Engineer: The target is a cysteine-rich VLP protein from Desulfovibrionaceae, possibly a single domain of it. Its sequence is: MSERKRNPQQSIRAHCLWCMGGSSQLVRECLDENCSLFQLRGPNSDEAERVCIRAIRRYCLACTVGDRQAIRACPEKECVLRPYRFGVHPRTIKRRKKRQIEKSHLMLPGM

The starting design is a minibinder of 82 residues: SPRAEREIENLTVKYKNLIDKTIADKSLSKREKVREFIDIRRSMIDEMRSVIKAAGGEHKLIFMIMEAMKFFRRAIKEVLNQ

Co-folded model of the target and the binder:
């Protein structure tokens, strides 16, 4: 178990290696052009973080056959794409939760 | 639904059999076998999507499909060890 989180690009690379049984040659030669991760599979991809995260969400939507609630309830805790399955960085989820808590306090005096 | 679950199970067996046949096919190179696994996976997902759409998208059915897709990774690993 890794305590250190992979960035989205690292997660895509790790997933593609997992998909191809650990073979970087098979990842490089992948023929699945319809996979949302296809263009991002390389070890030296320099695509923006946001592009990678959006591709991960598209992959998770395909994996759950378009069911967004199944993405939320995904049972695959060891999947390297899981932290990014919502199409946003985990820190964005934390920031949105904090903002929602602050909005719930708008009815309080002095806010 | 029990009927949709049986359909997914039957499709899982169907595609596992196709994968096993591909693994054993001595006329195919390792690379050709992996290419065939990708095509088989695509076909399996397409058929299973039809079952889920007809059944209303139950999470259990989706999780069954996700579990079935894992045997493609196993198949690739097995071919790499040939």
């Amino acid at each position: 178990m890794s305590e250190r989180k992979r960035n989205p690009q690292q997660s895509i690379r790790a997933h593609c290696l997992w998909c191809m049984g650990g073979s970087s040659q098979l990842v490089r030669e992948c023929l699945d052009e319809n996979c949302s991760l296809f263009q991002l599979r390389g070890p030296n991809s320099d695509e923006a973080e946001r592009v990678c995260i959006r591709a991960i969400r598209r992959y998770c939507l395909a994996c759950t056959v378009g069911d967004r609630q199944a993405i939320r309830a995904c049972p695959e805790k060891e999947c390297v794409l899981r932290p990014y399955r919502f199409g946003v960085h985990p820190r964005t989820i934390k920031r949105r939760k904090k903002r929602q808590i602050e909005k719930s306090h708008l009815m309080l005096p002095g806010m | 639904s029990p009927r949709a679950e049986r359909e997914i199970e039957n499709l899982t067996v169907k595609y596992k059999n196709l994968i096993d046949k591909t693994i054993a096919d001595k006329s195919l190179s390792k690379r050709e076998k992996v290419r065939e696994f990708i095509d088989i996976r695509r076909s399996m997902i397409d058929e299973m999507r039809s079952v889920i759409k007809a059944a209303g998208g139950e999470h259990k059915l989706i999780f069954m499909i996700m579990e079935a897709m894992k045997f493609f990774r196993r198949a690739i690993k097995e071919v790499l060890n040939q």

What does the site look like?

Analyst: It spans helices and loops of the target, with nonpolar residues such as Trp18, Met20, Leu31 and Val65 alongside the acidic Glu29, Asp32, Asp67 and Glu76. Every structure and effect on binding here is a computed estimate, plausible perhaps, but not measured.

Engineer: The first candidate carries p.Ile62Leu and p.Lys70Arg, both in the binder's third helix. How does it fare?

Analyst: The start has no reliable placement on the target, so neither old residue has assignable contacts. Predicted affinity decreases. The candidate's placement is also uncertain, leaving the loss unexplained, and the start remains the working design.

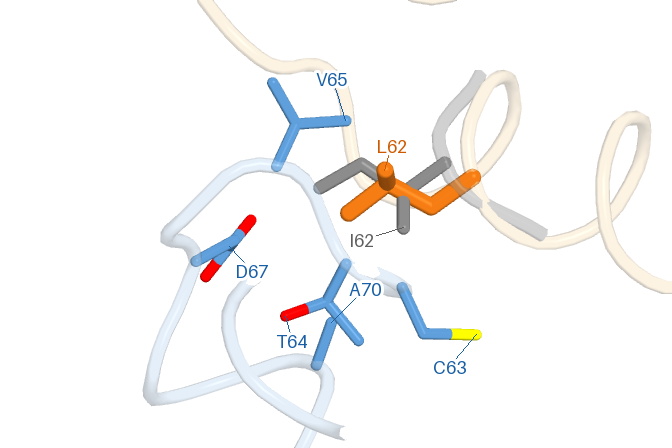
Binder mutation p.Ile62Leu, with the old side chain gray, the new one orange, and target residues including Thr64, Val65 and Asp67 blue. In every panel, a dashed line is a polar contact in that particular model; the discussion ignores those that don't recur across predictions.

Engineer: What about p.Arg73Pro, in the same helix?

Analyst: Arg73 likewise has no dependable contacts. Predicted affinity is far higher, and this becomes the working design. Pro73 rests against target Trp18 and Cys19. Proline often strains a helix, but its compact ring may suit this surface better than a long, charged arginine.

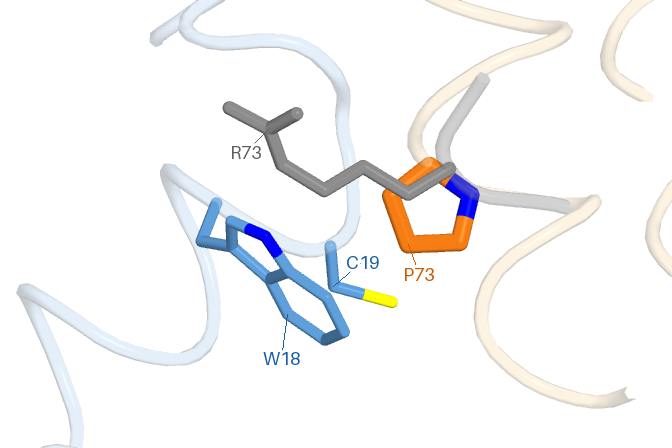
Binder mutation p.Arg73Pro beside target Trp18 and Cys19.

Engineer: Next are p.Arg31His in the second helix and p.Lys70Ile in the third.

Analyst: Both old residues form salt bridges, Arg31 with target Glu29 and Lys70 with target Glu76. Computed binding goes down sharply, so the pair is dropped. His31 hydrogen-bonds to Glu29, while Ile70 finds no lasting partner. Losing both charge pairs probably hurts, though their shares cannot be separated.

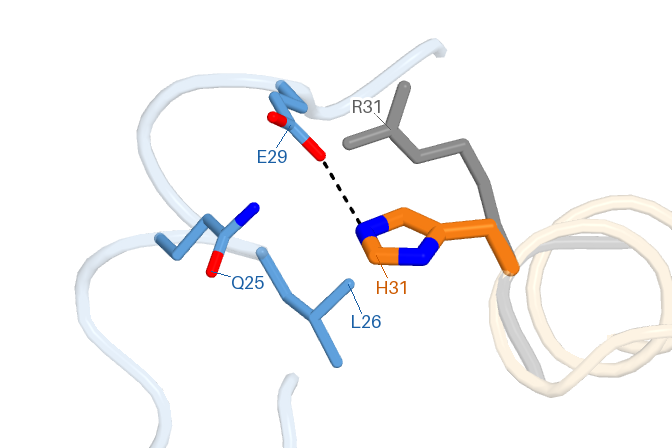
Binder mutation p.Arg31His with target Gln25, Leu26 and Glu29.

Engineer: What does p.Ile38His do?

Analyst: Ile38, in the second helix, lies against target Leu31. The mutation is predicted to be beneficial and is carried forward. His38 keeps that contact and adds target Asp32, so a polar ring may suit this boundary between nonpolar and acidic surface.

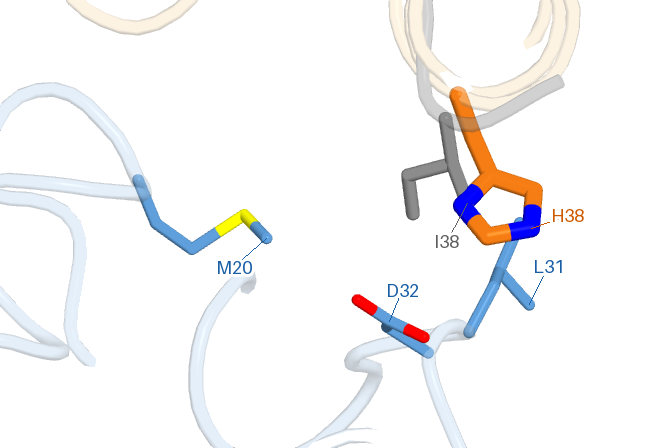
Target Met20, Leu31 and Asp32 around binder mutation p.Ile38His.

Engineer: And p.Arg49Val in the second helix with p.Ile65Phe in the third?

Analyst: Arg49 hydrogen-bonds to the backbone of target Ala62 and touches target Val65; binder Ile65 has no consistent contact. Predicted affinity increases, and both mutations join the working design. Val49 and Phe65 meet target Val65, as binder Ile52, Lys53 and Ile62 now do too. The hydrogen bond goes, binder Phe63 leaves target Cys74, and binder Ile76 leaves target Gly21. Enclosing the valine probably outweighs these losses, but neither mutation can take sole credit.

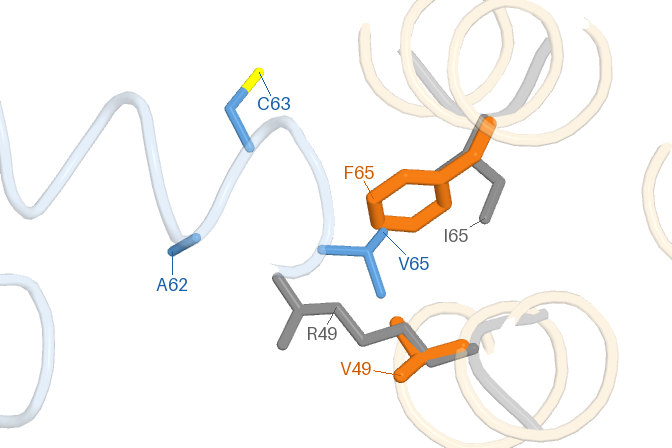
Binder mutations p.Arg49Val and p.Ile65Phe with target Ala62, Cys63 and Val65.

Engineer: How about p.Pro73Trp with p.Ile76Trp?

Analyst: Pro73 contacts target Trp18 and Cys19, and Ile76, a turn along, contacts target Met20. The pair is predicted to be severely damaging and is set aside. The binder can no longer be placed reliably. Two large rings may not fit here, although either alone could be responsible.

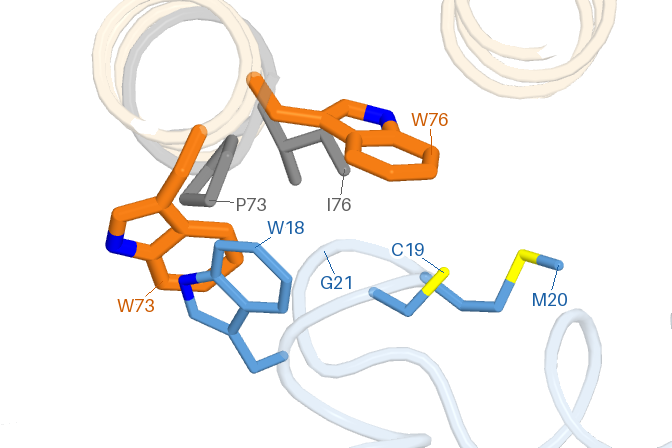
Binder mutations p.Pro73Trp and p.Ile76Trp, with the two binders superimposed, near target Trp18, Cys19 and Met20.

Engineer: What happens with p.His59Leu and p.Ile76Thr, both in the third helix?

Analyst: His59 hydrogen-bonds to target Asp67 and touches target Gln69 and Ala70; Ile76 meets target Met20. Predicted affinity is about the same, so the working design stands. Leu59 keeps the packing without the hydrogen bond, and Thr76 touches target Met20 and Gly21. Binder Phe63 and Met66 gain target Ala70 and Thr64 respectively, which may compensate.

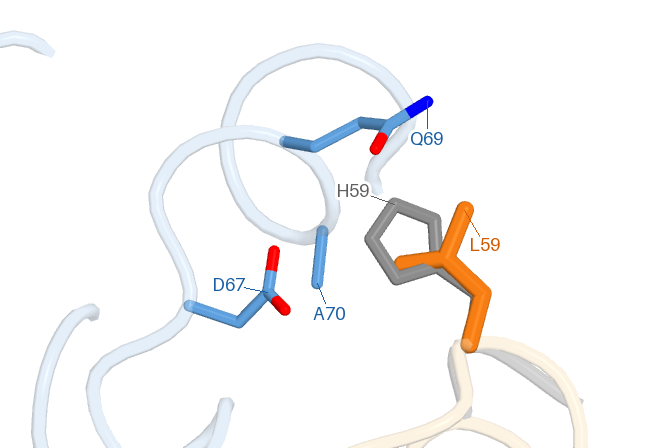
Binder mutation p.His59Leu with target Asp67, Gln69 and Ala70.

Engineer: What of p.Arg42Lys, in the second helix?

Analyst: Arg42 only grazes target Asp32. The swap is predicted to be neutral and is not kept. Lys42 makes no persistent contact, and there was probably little to lose.

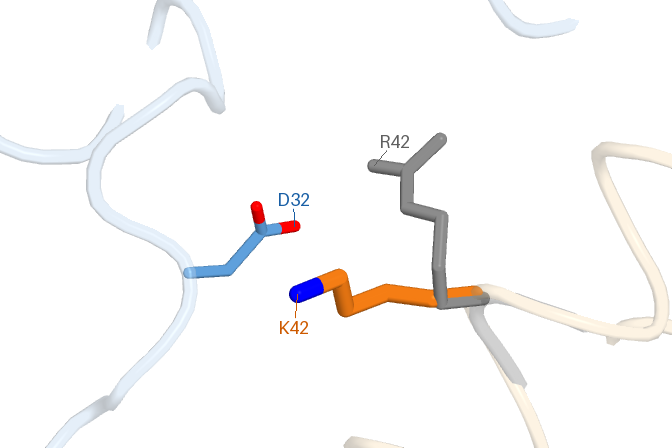
Binder mutation p.Arg42Lys near target Asp32.

Engineer: Then p.Arg41Lys next door, together with p.Phe71Met in the third helix?

Analyst: Arg41 forms a salt bridge with target Asp32, while Phe71 has no regular target partner. Computed binding holds level, and neither is adopted. Lys41 merely brushes target Cys19 and Asp32, Met71 stays uninvolved, and binder Ile76 regains target Gly21. That salt bridge appears dispensable in this combination.

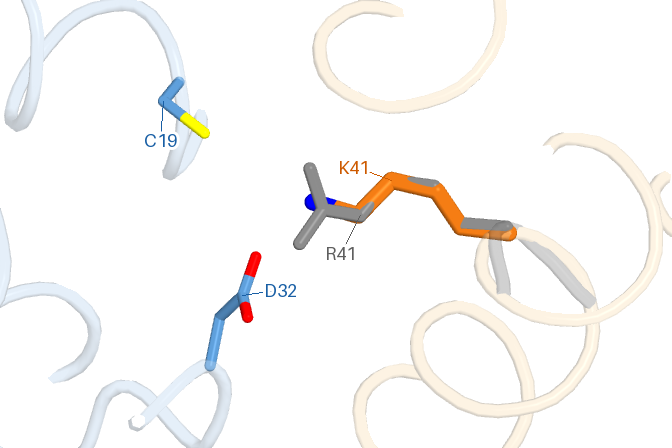
Target Cys19 and Asp32 beside binder mutation p.Arg41Lys.

Engineer: Another candidate combines p.Arg31Lys with p.Gly57Tyr, in a binder loop.

Analyst: In the current working design, Arg31 only skims target Glu29, and Gly57 scarcely reaches target Asp67. Predicted affinity is essentially unchanged, so both are left out. Lys31 forms a salt bridge with Glu29, and Tyr57 lies against target Val65 and Asp67. However, binder His59 loses its hydrogen bond to Asp67 and binder Ile62 loses Val65, so gains and losses may cancel.

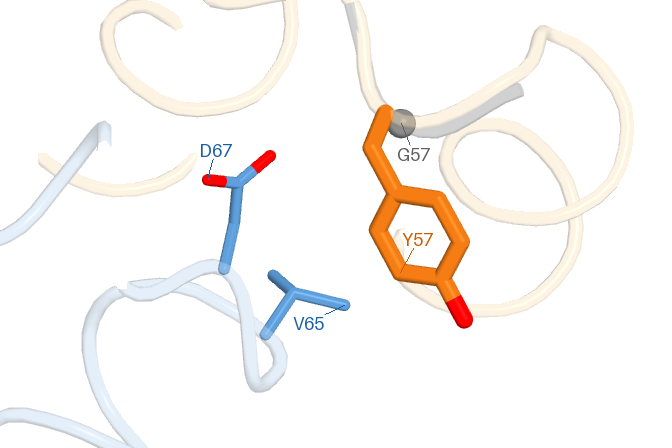
Binder mutation p.Gly57Tyr with target Val65 and Asp67.

Engineer: How does p.Lys77Arg fare, in the third helix?

Analyst: Lys77 has marginal contact with target Gly21. The mutation is predicted to be tolerated, without a gain to carry forward. Arg77 and binder Ile76 settle against Gly21 while binder Leu80 leaves it, apparently an even trade.

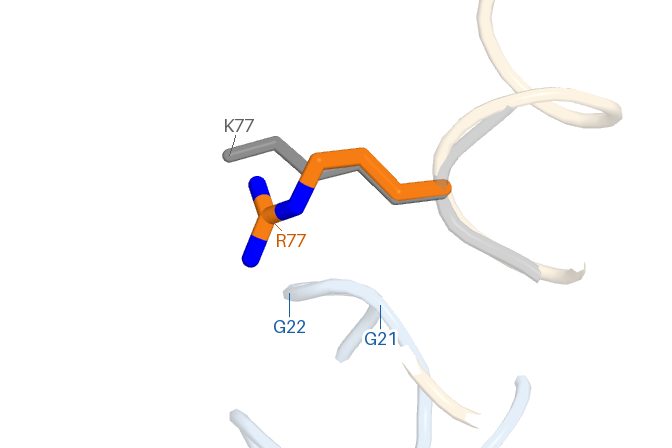
Binder mutation p.Lys77Arg near target Gly21 and Gly22.

Engineer: What about p.Lys53Phe, in the second helix, with p.Ile62Leu?

Analyst: Lys53 touches target Val65, and Ile62 sits among target Thr64, Val65, Asp67 and Ala70. Predicted affinity is lower, and the working design stays. Phe53 has no stable contact and Leu62 loses Ala70, although binder Arg31 gains a hydrogen bond to target Gln25. Both candidates containing Leu62 lose ground, suggesting that isoleucine's shape fits better, but neither isolates it.

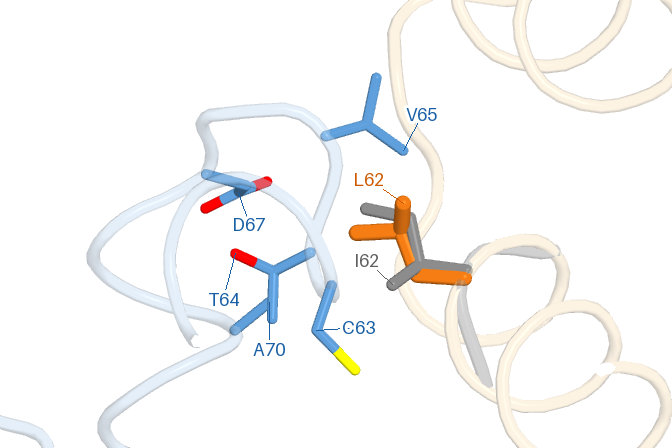
Target Thr64, Val65, Asp67 and Ala70 around binder mutation p.Ile62Leu.

Engineer: And p.Arg31Lys by itself?

Analyst: Arg31 starts with its faint contact to target Glu29. Computed binding hardly moves, so arginine stays. Lys31 touches Glu29 just as lightly, and binder Leu80 loses target Gly21. Either positive side chain seems adequate here.

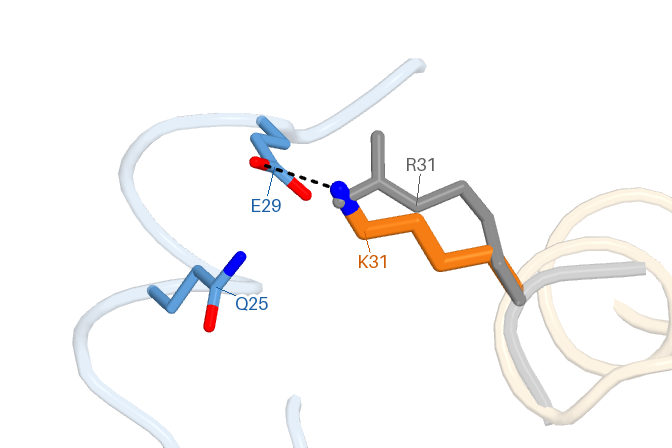
Binder mutation p.Arg31Lys with target Gln25 and Glu29.

Engineer: What does p.Pro73Phe do?

Analyst: Pro73 rests on target Trp18 and Cys19. Predicted affinity decreases steeply, and proline is retained. Phe73 touches the same residues, so the contacts alone do not explain it. Since designs with arginine or tryptophan here also fare poorly, proline's small size or its effect on the backbone may be what matters.

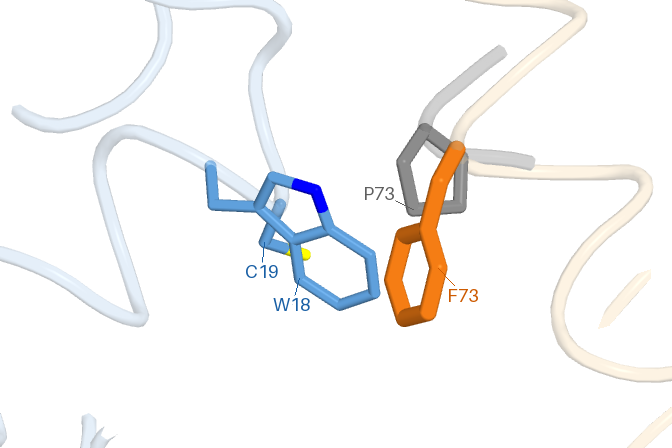
Binder mutation p.Pro73Phe beside target Trp18 and Cys19.

Engineer: Suppose p.Lys53Leu comes with p.Ile76Thr.

Analyst: Lys53 meets target Val65, and Ile76 meets target Met20. Together the mutations are predicted to be neutral, and they are not taken up. Both contacts survive, and Thr76 adds target Gly21. Leucine may stand in for the nonpolar stem of lysine, keeping a contact that phenylalanine loses.

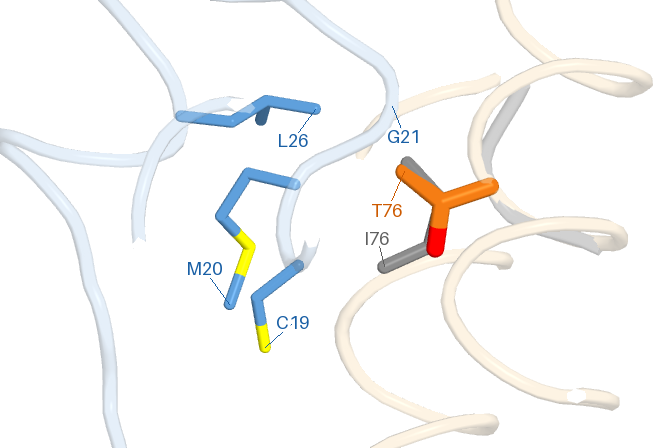
Binder mutation p.Ile76Thr with target Cys19, Met20, Gly21 and Leu26.

Engineer: How about p.Glu67His, in the third helix?

Analyst: Binder Glu67 sits close to target Glu76, another negative charge. Predicted affinity stays about level, so glutamate remains. His67 has no sustained target contact, and binder Ile76 picks up target Gly21. The repulsion may be mild, perhaps because binder Lys70 already pairs with Glu76.

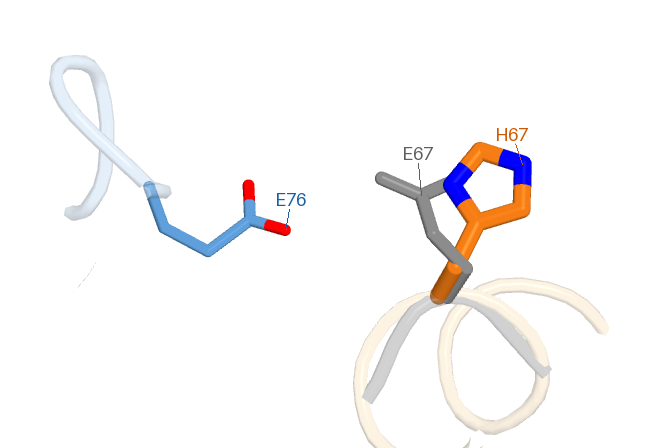
Binder mutation p.Glu67His near target Glu76.

Engineer: And p.Ile52Trp, in the second helix?

Analyst: Ile52 is among the residues surrounding target Val65. This is predicted to be strongly deleterious and is discarded. Trp52 still reaches Val65, but binder Lys53 loses it, and target Ala70 trades binder His59 for Phe63. The bulky ring probably disturbs the fit of its neighbours.

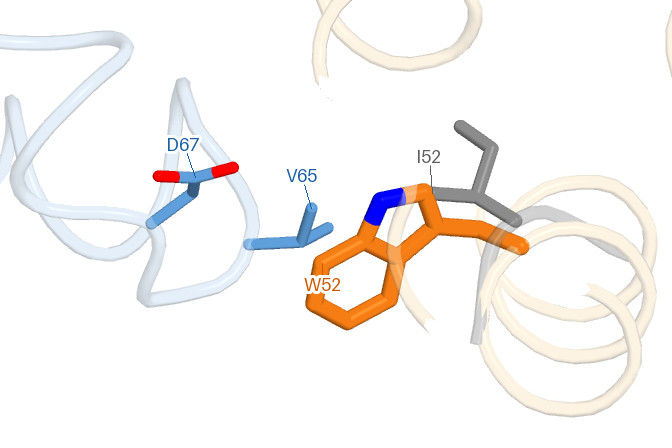
Target Val65 and Asp67 beside binder mutation p.Ile52Trp.

Engineer: What happens when p.Ser43Lys, in the second helix, accompanies p.His59Leu?

Analyst: Ser43 does not regularly engage the target; His59 bonds to target Asp67 and touches target Gln69 and Ala70. Computed binding is much the same, and the working design is unchanged. Lys43 finds no partner, and Leu59 keeps only the packing. Binder Phe63 and Met66 again gain target Ala70 and Thr64, possibly offsetting the lost hydrogen bond.

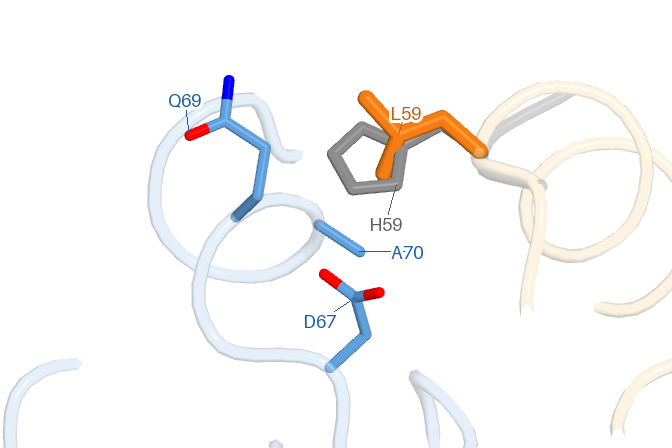
Target Asp67, Gln69 and Ala70 around binder mutation p.His59Leu.

Engineer: And p.Glu9Lys, in the first helix, with p.His59Met?

Analyst: Glu9 has no lasting target contact, and His59 has the partners just described. The pair is predicted to be neutral and is not retained. Lys9 stays out of the interface, Met59 touches target Gln69 and Ala70, and binder Phe63 gains Ala70. Packing again seems able to replace the hydrogen bond.

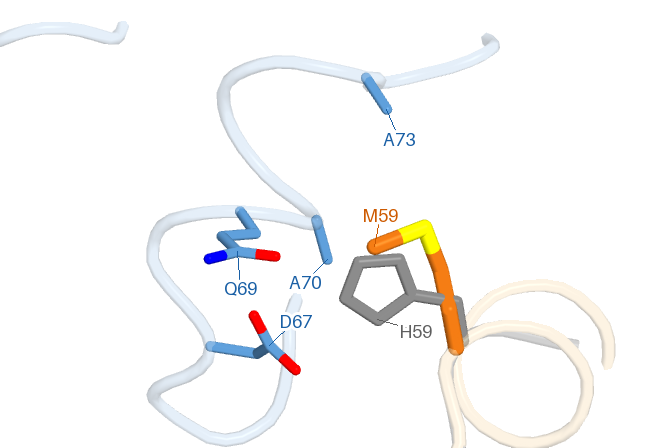
Binder mutation p.His59Met with target Asp67, Gln69, Ala70 and Ala73.

Engineer: Which design ranks highest overall?

Analyst: The one carrying p.Ile38His, p.Arg49Val, p.Ile65Phe and p.Arg73Pro. Its predicted affinity is far higher than the start's, and its interface is modelled with confidence. Its sequence is: SPRAEREIENLTVKYKNLIDKTIADKSLSKREKVREFHDIRRSMIDEMVSVIKAAGGEHKLIFMFMEAMKFFPRAIKEVLNQ

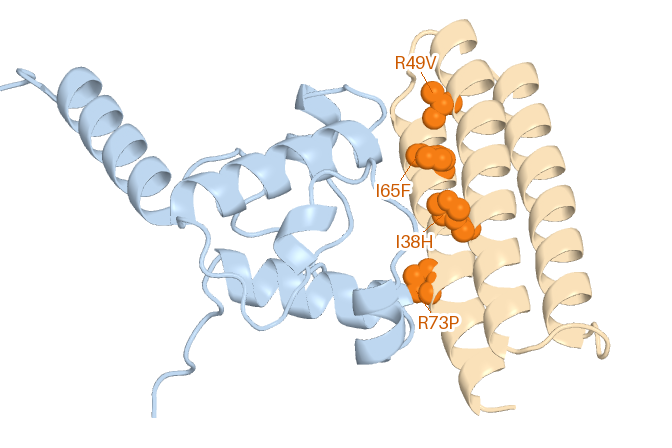
The whole complex, with the target pale blue, the binder pale orange, and side chains that differ from the start as orange spheres.

Engineer: So what does this target want from a binder?

Analyst: The predictions favor an interface carried by the binder's second and third helices. They favor proline at 73, against target Trp18 and Cys19, and histidine at 38, spanning target Leu31 and Asp32. They also favor a largely nonpolar enclosure for target Val65, formed by binder Val49, Ile52, Ile62 and Phe65, with lysine or leucine at 53. Binder Ile76 and Leu80 add packing around target Met20, Gly21 and Leu26.

Keeping positive side chains at binder positions 31 and 70, opposite target Glu29 and Glu76, looks prudent, although those charges are only ever removed together. There is more freedom elsewhere in the binder: in the combinations seen, 59 accepts leucine or methionine, 76 accepts threonine, and 41 accepts lysine.

The predictions argue most clearly against replacing binder Pro73 with a large side chain or putting tryptophan at 52, and more tentatively against leucine at 62. At 52 and 73, a bigger residue can touch the same target partners and still lower predicted affinity greatly.